# Mutating a nanobody against a WSC domain protein

The target was a WSC domain-containing protein from Hermanssonia centrifuga: MYHFTEYGIGVDCDGPETTLPPVEDPVYDLPEGWRIAMPCAVDVPERVLSDVIVSYLPSTADPYHCLSSCQSQGYHFAGLEYADECYCGTGYSGGVAPAAANVSDCSMRCAGDYIYICGGSWRMQIYTNA

The starting nanobody, numbered sequentially along the chain: QVQLVESGGGLVQAGGSLRLSCAASGFTLSNYIVYWYRQAPGKEREWVAAIRRGDGDTRYADSVKGRFTISRDNAKNTVYLQMNSLKPEDTAVYYCNVLPILGSPLTPDYWGQGTQVTVSA

Co-folded model of the target and the binder:
Amino acid sequence: MYHFTEYGIGVDCDGPETTLPPVEDPVYDLPEGWRIAMPCAVDVPERVLSDVIVSYLPSTADPYHCLSSCQSQGYHFAGLEYADECYCGTGYSGGVAPAAANVSDCSMRCAGDYIYICGGSWRMQIYTNA
Amino acid sequence: QVQLVESGGGLVQAGGSLRLSCAASGFTLSNYIVYWYRQAPGKEREWVAAIRRGDGDTRYADSVKGRFTISRDNAKNTVYLQMNSLKPEDTAVYYCNVLPILGSPLTPDYWGQGTQVTVSA
């Protein structure tokens, strides 16, 4: 049986663990109608999503749970940042998409599912169903 | 009453240091991303520093990097801004605030009284 939360997290192998499971594309594990809007956006202190709220999901953060939470609250934009931060918003701040960052900047594994990436420090993965 | 209270400001000569405090009452500050802002006379309020919840990541405006340090003392429900190598351009009223979360006891437009920092040449 394949168990995502135990994969490479605890040191339990015969030597130093230098590899993590491959990162997977969440596209087939999103709520219906949602898609990636920006794989890695530069976030700023004013935030790149408008009317934004944050939820901290220290045991469940992943694209599915974050997007489902935002959808249930009536939001059409969602962002994952810093492994466990889920942002919900109404669009891009100022009506313009933020600057794209290198995809490698979004390297923090999701707190709720280690096979997915949930942004980075001031780096947001943005999804939308608009 | 739910509030954030800024303190520790004062008059200091250029090159000096001050430590500002942001004390929360009525809610637990460690659950929030905390920001410092400042506002000079006739200017818009500008962001200075941020600290993520817990003992998390920090970030600074370019104008203060290497001189200012944000930190948190969760036991005292307080966030600090250590300001070193102060310049006249740092003269402003300093405010702290938090990033809203669902069910936040503070409204998005909340601001405390702030604390005045004056840096003389």

All structures and binding effects below were predicted by computer, not measured.

1. The first variant, I101→H in the nanobody's CDR3, was predicted to destabilize the complex severely. In the parent, I101 lay against target V54 and Y56, but with histidine the model could not place the nanobody reliably. A polar ring was probably a poor substitute for an aliphatic side chain on this greasy patch.

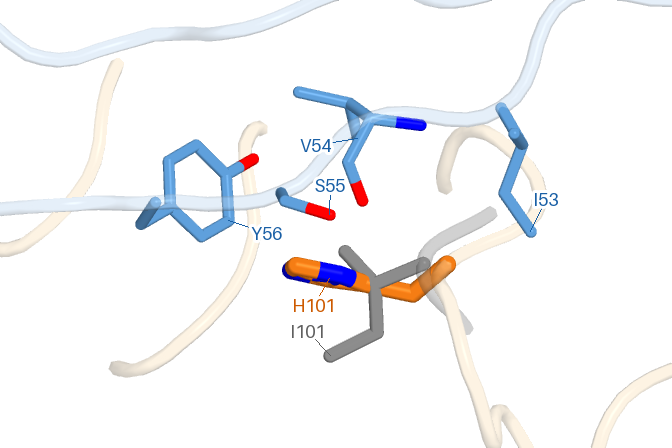
I101→H near target V54 and Y56, with the old side chain in gray, the new one in orange and target residues in blue. Only one of the repeated predictions is pictured each time, with dashes for its possible hydrogen bonds; some don't hold up in repeat predictions, and the text doesn't count them.

2. With D57→E in CDR2 and P100→V in CDR3, computed binding went down sharply. D57 had rested on target Y82, hydrogen-bonding to it through the backbone and also to target S121, while P100 only grazed target I53 and V54. No dependable pose emerged. Either the longer acid or the loss of proline's rigidity could have been responsible.

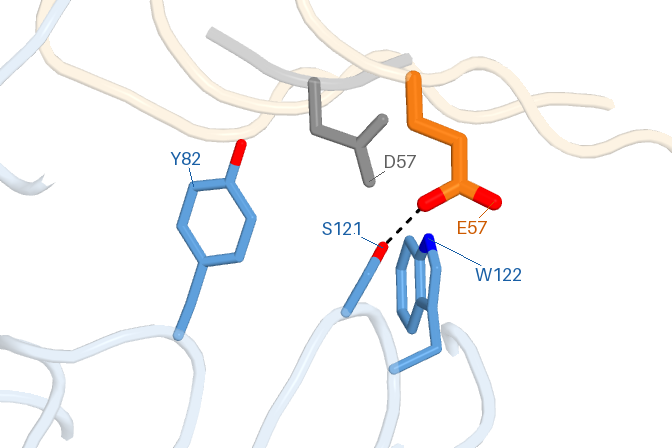
D57→E beside target Y82, S121 and W122.

3. Pairing Y35→S in CDR1 with L102→H in CDR3 was expected to hurt badly. Y35 had covered target P45 and hydrogen-bonded to its backbone and to target R47, a reach serine lacks. L102 had only brushed target V54 and Q73. The variant's placement was uncertain, and the two effects could not be separated.

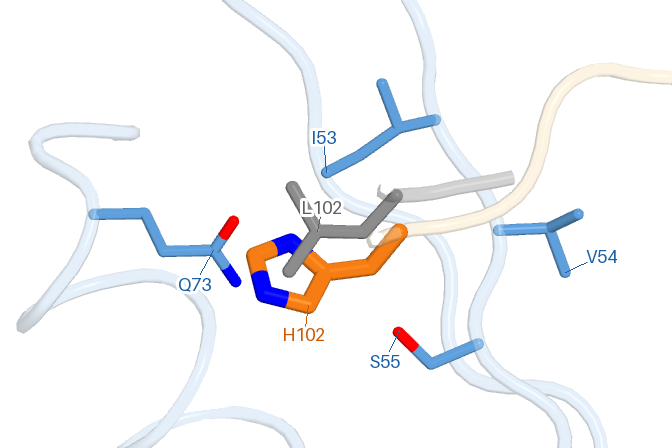
L102→H with target I53, V54, S55 and Q73.

4. R53→F in CDR2 underperformed in silico by a wide margin. The arginine had done two jobs, lying against target Y56 and forming a salt bridge with target D84. Phenylalanine could in principle do the first but has no polar group for the acid, which may be why no convincing complex appeared.

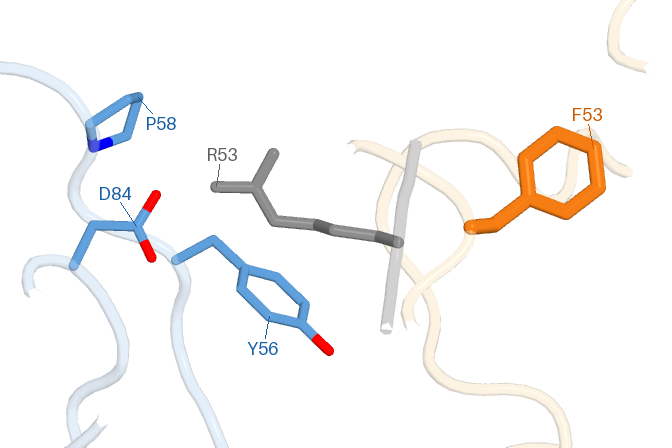
R53→F laid onto the parent's pose, near target Y56, P58 and D84.

5. The Y35→L variant was expected to be a much weaker binder. Leucine kept some hydrophobic bulk but gave up the tyrosine's hydrogen bonds to target R47 and the P45 backbone. With no trustworthy pose, it was unclear whether those bonds or leucine's shape mattered more.

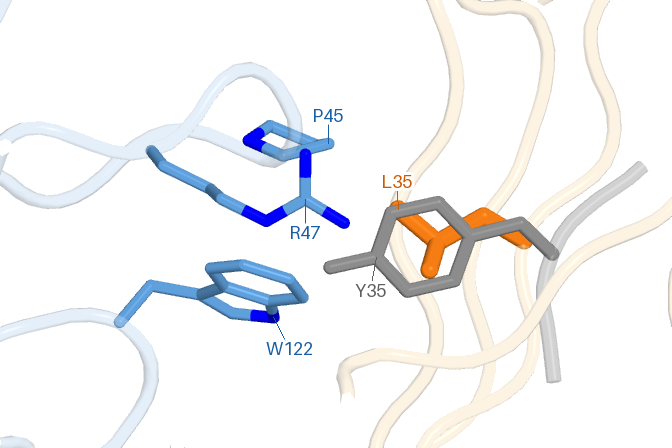
Y35→L next to target P45, R47 and W122.

6. Computed binding fell with A50→W in CDR2. The small alanine had sat against target W122, and the tryptophan variant had no well-defined pose. The largest of the side chains may simply have needed more room than this spot offered.

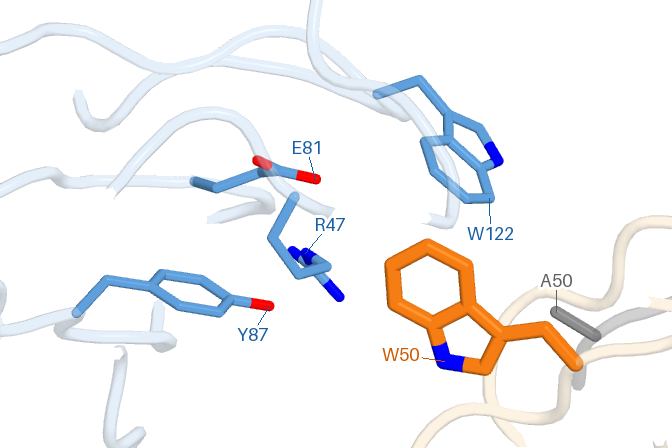
A50→W among target R47, E81, Y87 and W122.

7. Together, Y32→W in CDR1 and L99→M in CDR3 were predicted to be strongly destabilizing. Y32 had hardly reached target Y56, whereas L99 nestled against target R47, V54 and Y87. The model did not settle on a binding mode. Extra bulk at 32 and a more flexible chain at 99 were both plausible causes.

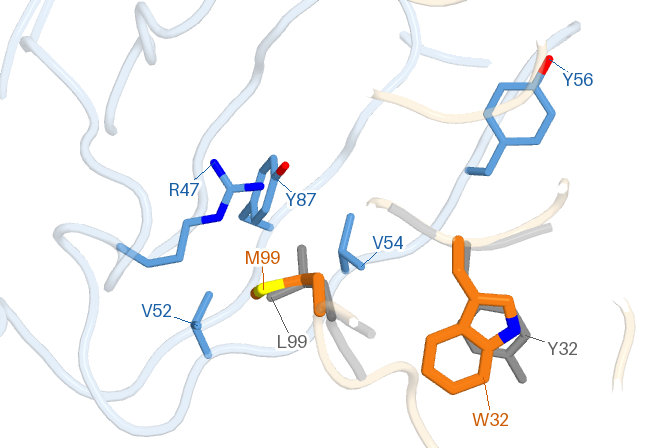
Y32→W and L99→M with target R47, V52, V54, Y56 and Y87.

8. L102→N was expected to hurt a great deal, and it left the pose uncertain. The leucine's faint contacts with target V54 and Q73 did not explain so large an effect. Perhaps a nonpolar residue here helped CDR3 settle against the target.

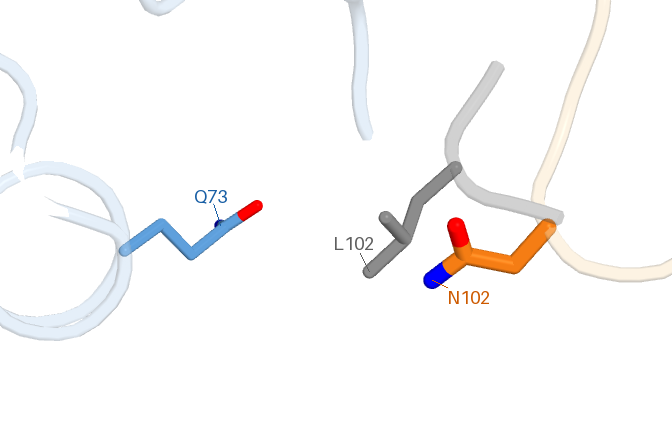
L102→N laid onto the parent's pose, beside target Q73.

9. Y32→T far outperformed the parent in silico. The compact threonine sat against target Y56, which the tyrosine had only skimmed. CDR3 shifted too: I101 lost target V54, but P100 met target I53, and L102 gained both a contact with target Q73 and a backbone-to-backbone hydrogen bond with V54. That closer fit of the loop may have mattered as much as the threonine's own contact. This variant became the parent.

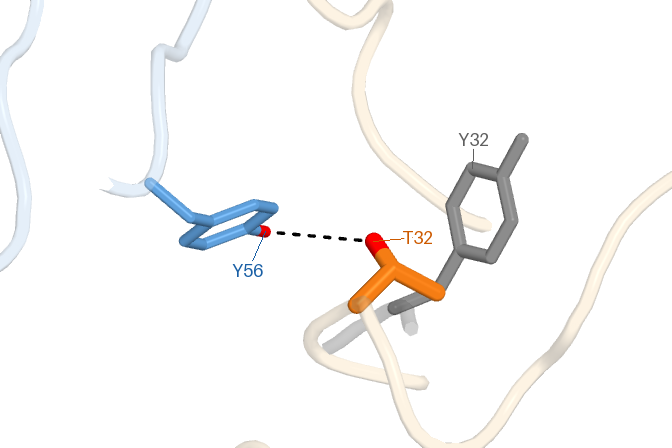
Y32→T beside target Y56.

10. Combining R52→Y and R53→L in CDR2 sent computed binding far down. R52 had formed salt bridges with target E81 and E85 and leaned on target Y82, despite lying near the like-charged target R47. R53 had paired with target D84 and touched Y56. Removing both positive charges from this acidic patch was a likely reason that no reliable pose was found.

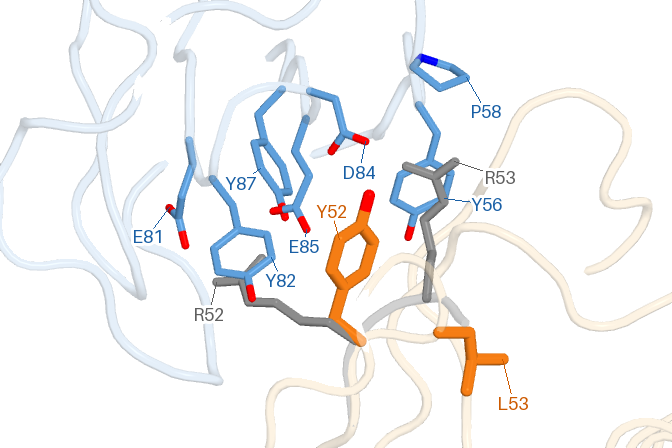
R52→Y and R53→L laid onto the parent's pose, with target Y56, Y82 and the acids E81, D84 and E85.

11. R59→K in CDR2 left computed binding essentially unchanged. Lysine lay against target W122 just as arginine had, suggesting that either long, positively charged chain could cover the ring. The parent kept R59.

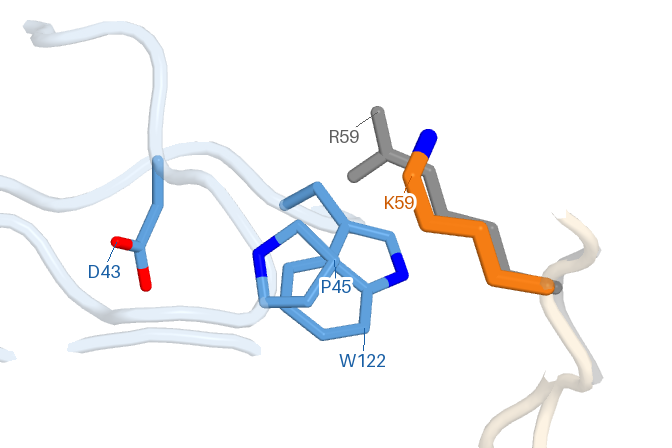
R59→K near target D43, P45 and W122.

12. The Y35→V variant performed about as well as the parent in silico. Valine gave up the hydrogen bond to target R47 but touched target P45, while the nanobody's A50 and framework W47 gained contacts with target P45 and E46, respectively. Backbone hydrogen bonds from I33 to target Y56 and from D57 to target Y82 disappeared, as did P100's contact with target I53. Gains and losses apparently cancelled, and Y35 stayed. Leucine had fared much worse, though in a different parent.

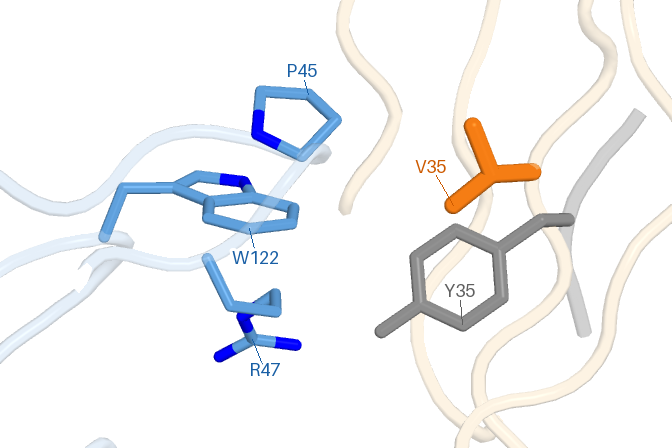
Y35→V with target P45, R47 and W122.

13. R59→K together with I101→V was expected to give a weaker binder. K59 touched target P45 as well as W122, V101 reached target V54 as well as Y56, and Y35 regained its hydrogen bond to the P45 backbone. Only P100's contact with target I53 was lost, so the contacts gave little explanation. Since R59→K alone had been neutral, the shorter side chain at 101 was the likelier cause.

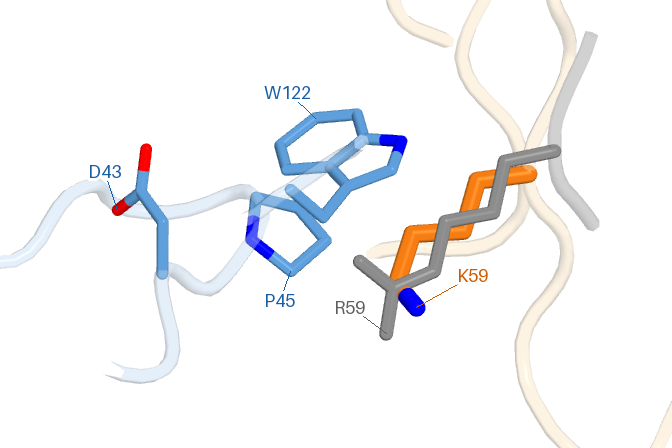
R59→K beside target D43, P45 and W122.

14. On its own, Y35→S was predicted to destabilize the complex greatly. The hydrogen bond to target R47 vanished, and serine made no lasting contact in its place. I101 regained target V54, but I33, D57 and P100 lost the same interactions as in the valine variant. Valine had compensated with packing around target P45 and serine did not, which probably accounted for the difference.

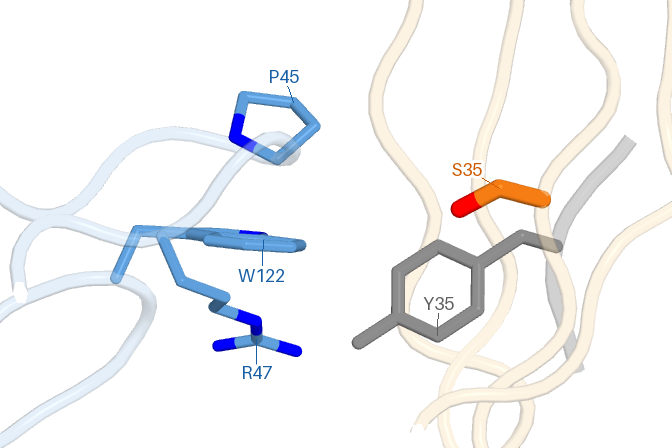
Y35→S near target P45, R47 and W122.

15. A50→I was predicted to stabilize the complex substantially. In this parent the alanine scarcely reached target W122, whereas isoleucine pressed against both W122 and P45. Nearby, the nanobody's Y35 gained a hydrogen bond to the P45 backbone, and its W47 gained one to target E46. A medium-sized hydrophobic side chain seemed to fill a space that alanine left open and tryptophan had overfilled. The variant became the new parent.

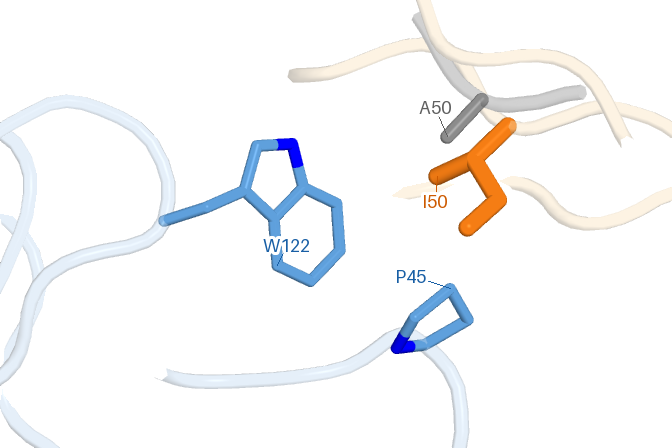
A50→I with target P45 and W122.

16. P100→I underperformed in silico. Both residues made the same backbone-to-backbone hydrogen bond with target V54, so the contacts did not account for the drop. Proline restricts the backbone and may have held CDR3 in a shape ready to pair with the target's strand.

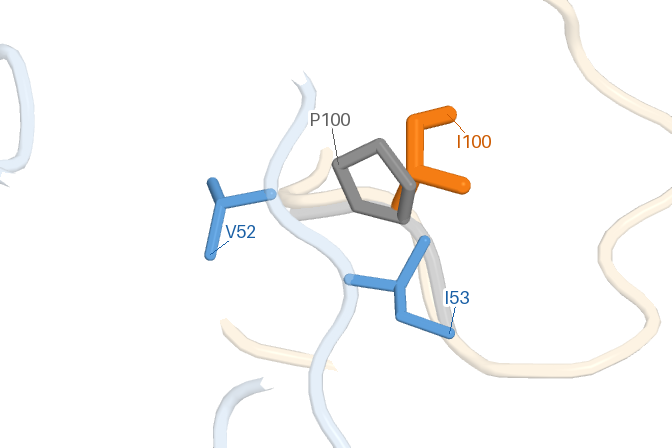
P100→I next to target V52 and I53.

17. The double mutation R52→Y and P100→V was expected to hurt severely. Y52 touched target W122 but lost the arginine's salt bridges with target E81 and E85 and its contact with Y82. V100 kept the backbone bond to target V54 and added a contact with I53. Elsewhere, I33 and W47 lost hydrogen bonds and D57 came away from Y82, against small packing gains by W47 and P108. The broken salt bridges were the obvious suspect, though losing the proline may also have contributed.

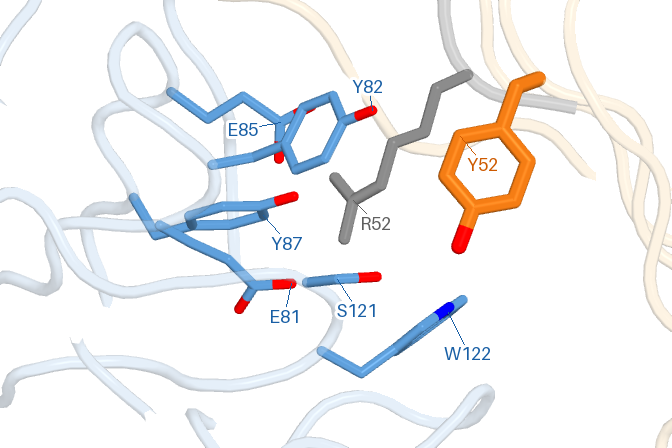
R52→Y among target E81, Y82, E85, Y87, S121 and W122.

18. With T32→F and R53→Y, computed binding went up. Y53 gave up the salt bridge with target D84 but hydrogen-bonded to that residue's backbone and lay against target Y56 and E85. F32 made no persistent contact, where threonine had by now only grazed Y56. I101 recovered target V54, while I33 lost its hold on Y56 and L99 left target Y87. Tyrosine's hydroxyl might explain the contrast with the earlier R53→F, but the parents differed and neither mutation here was tested alone. Both were kept.

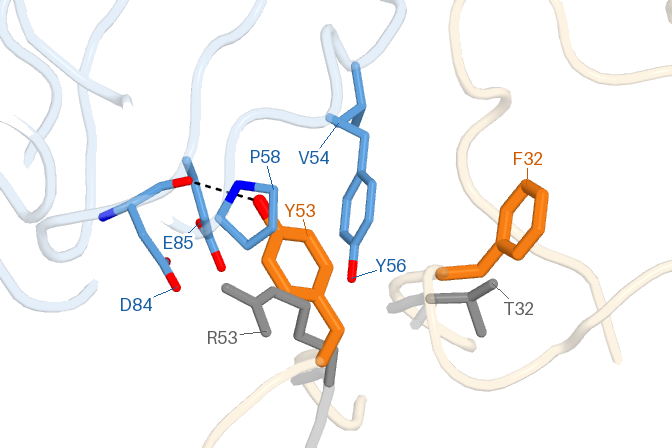
T32→F and R53→Y with target V54, Y56, P58, D84 and E85.

The best design overall was this last variant, carrying Y32→F, A50→I and R53→Y relative to the start. It had a confidently modelled interface and was expected to be a much stronger binder than the starting nanobody.

Its sequence: QVQLVESGGGLVQAGGSLRLSCAASGFTLSNFIVYWYRQAPGKEREWVAIIRYGDGDTRYADSVKGRFTISRDNAKNTVYLQMNSLKPEDTAVYYCNVLPILGSPLTPDYWGQGTQVTVSA

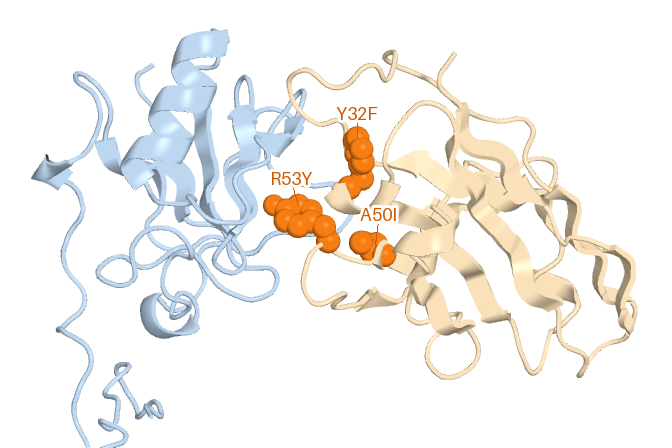
The final complex, with the target in pale blue, the nanobody in pale orange and the side chains that differ from the start as orange spheres.

Around target P45 and W122, the predictions favored close packing: isoleucine at nanobody position 50, supported by W47, arginine or lysine at 59, and tyrosine at 35, which also hydrogen-bonded to the target. Valine was tolerated at 35, but serine and leucine there, and tryptophan at 50, were disfavored.

At the target's acidic patch, they favored keeping nanobody R52 for its salt bridges with E81 and E85, although it was never replaced alone. Nanobody D55 and D57 flanked target Y82. Position 53 did best with a side chain that could both lie on target Y56 and offer a polar group to D84, as arginine and tyrosine did and phenylalanine and leucine could not.

Along the target's stretch from I53 to Y56, the predictions favored the original nonpolar CDR3 run of L99, P100, I101 and L102, with its backbone bonds to V54, while nanobody N31 hydrogen-bonded to Y56. Polar replacements at 101 or 102 and loss of the proline were the changes to avoid. Position 32 was harder to read: threonine brought a large computed gain, yet the best design had a phenylalanine with no stable contact, so its influence may have been mostly on how the neighboring loops sat.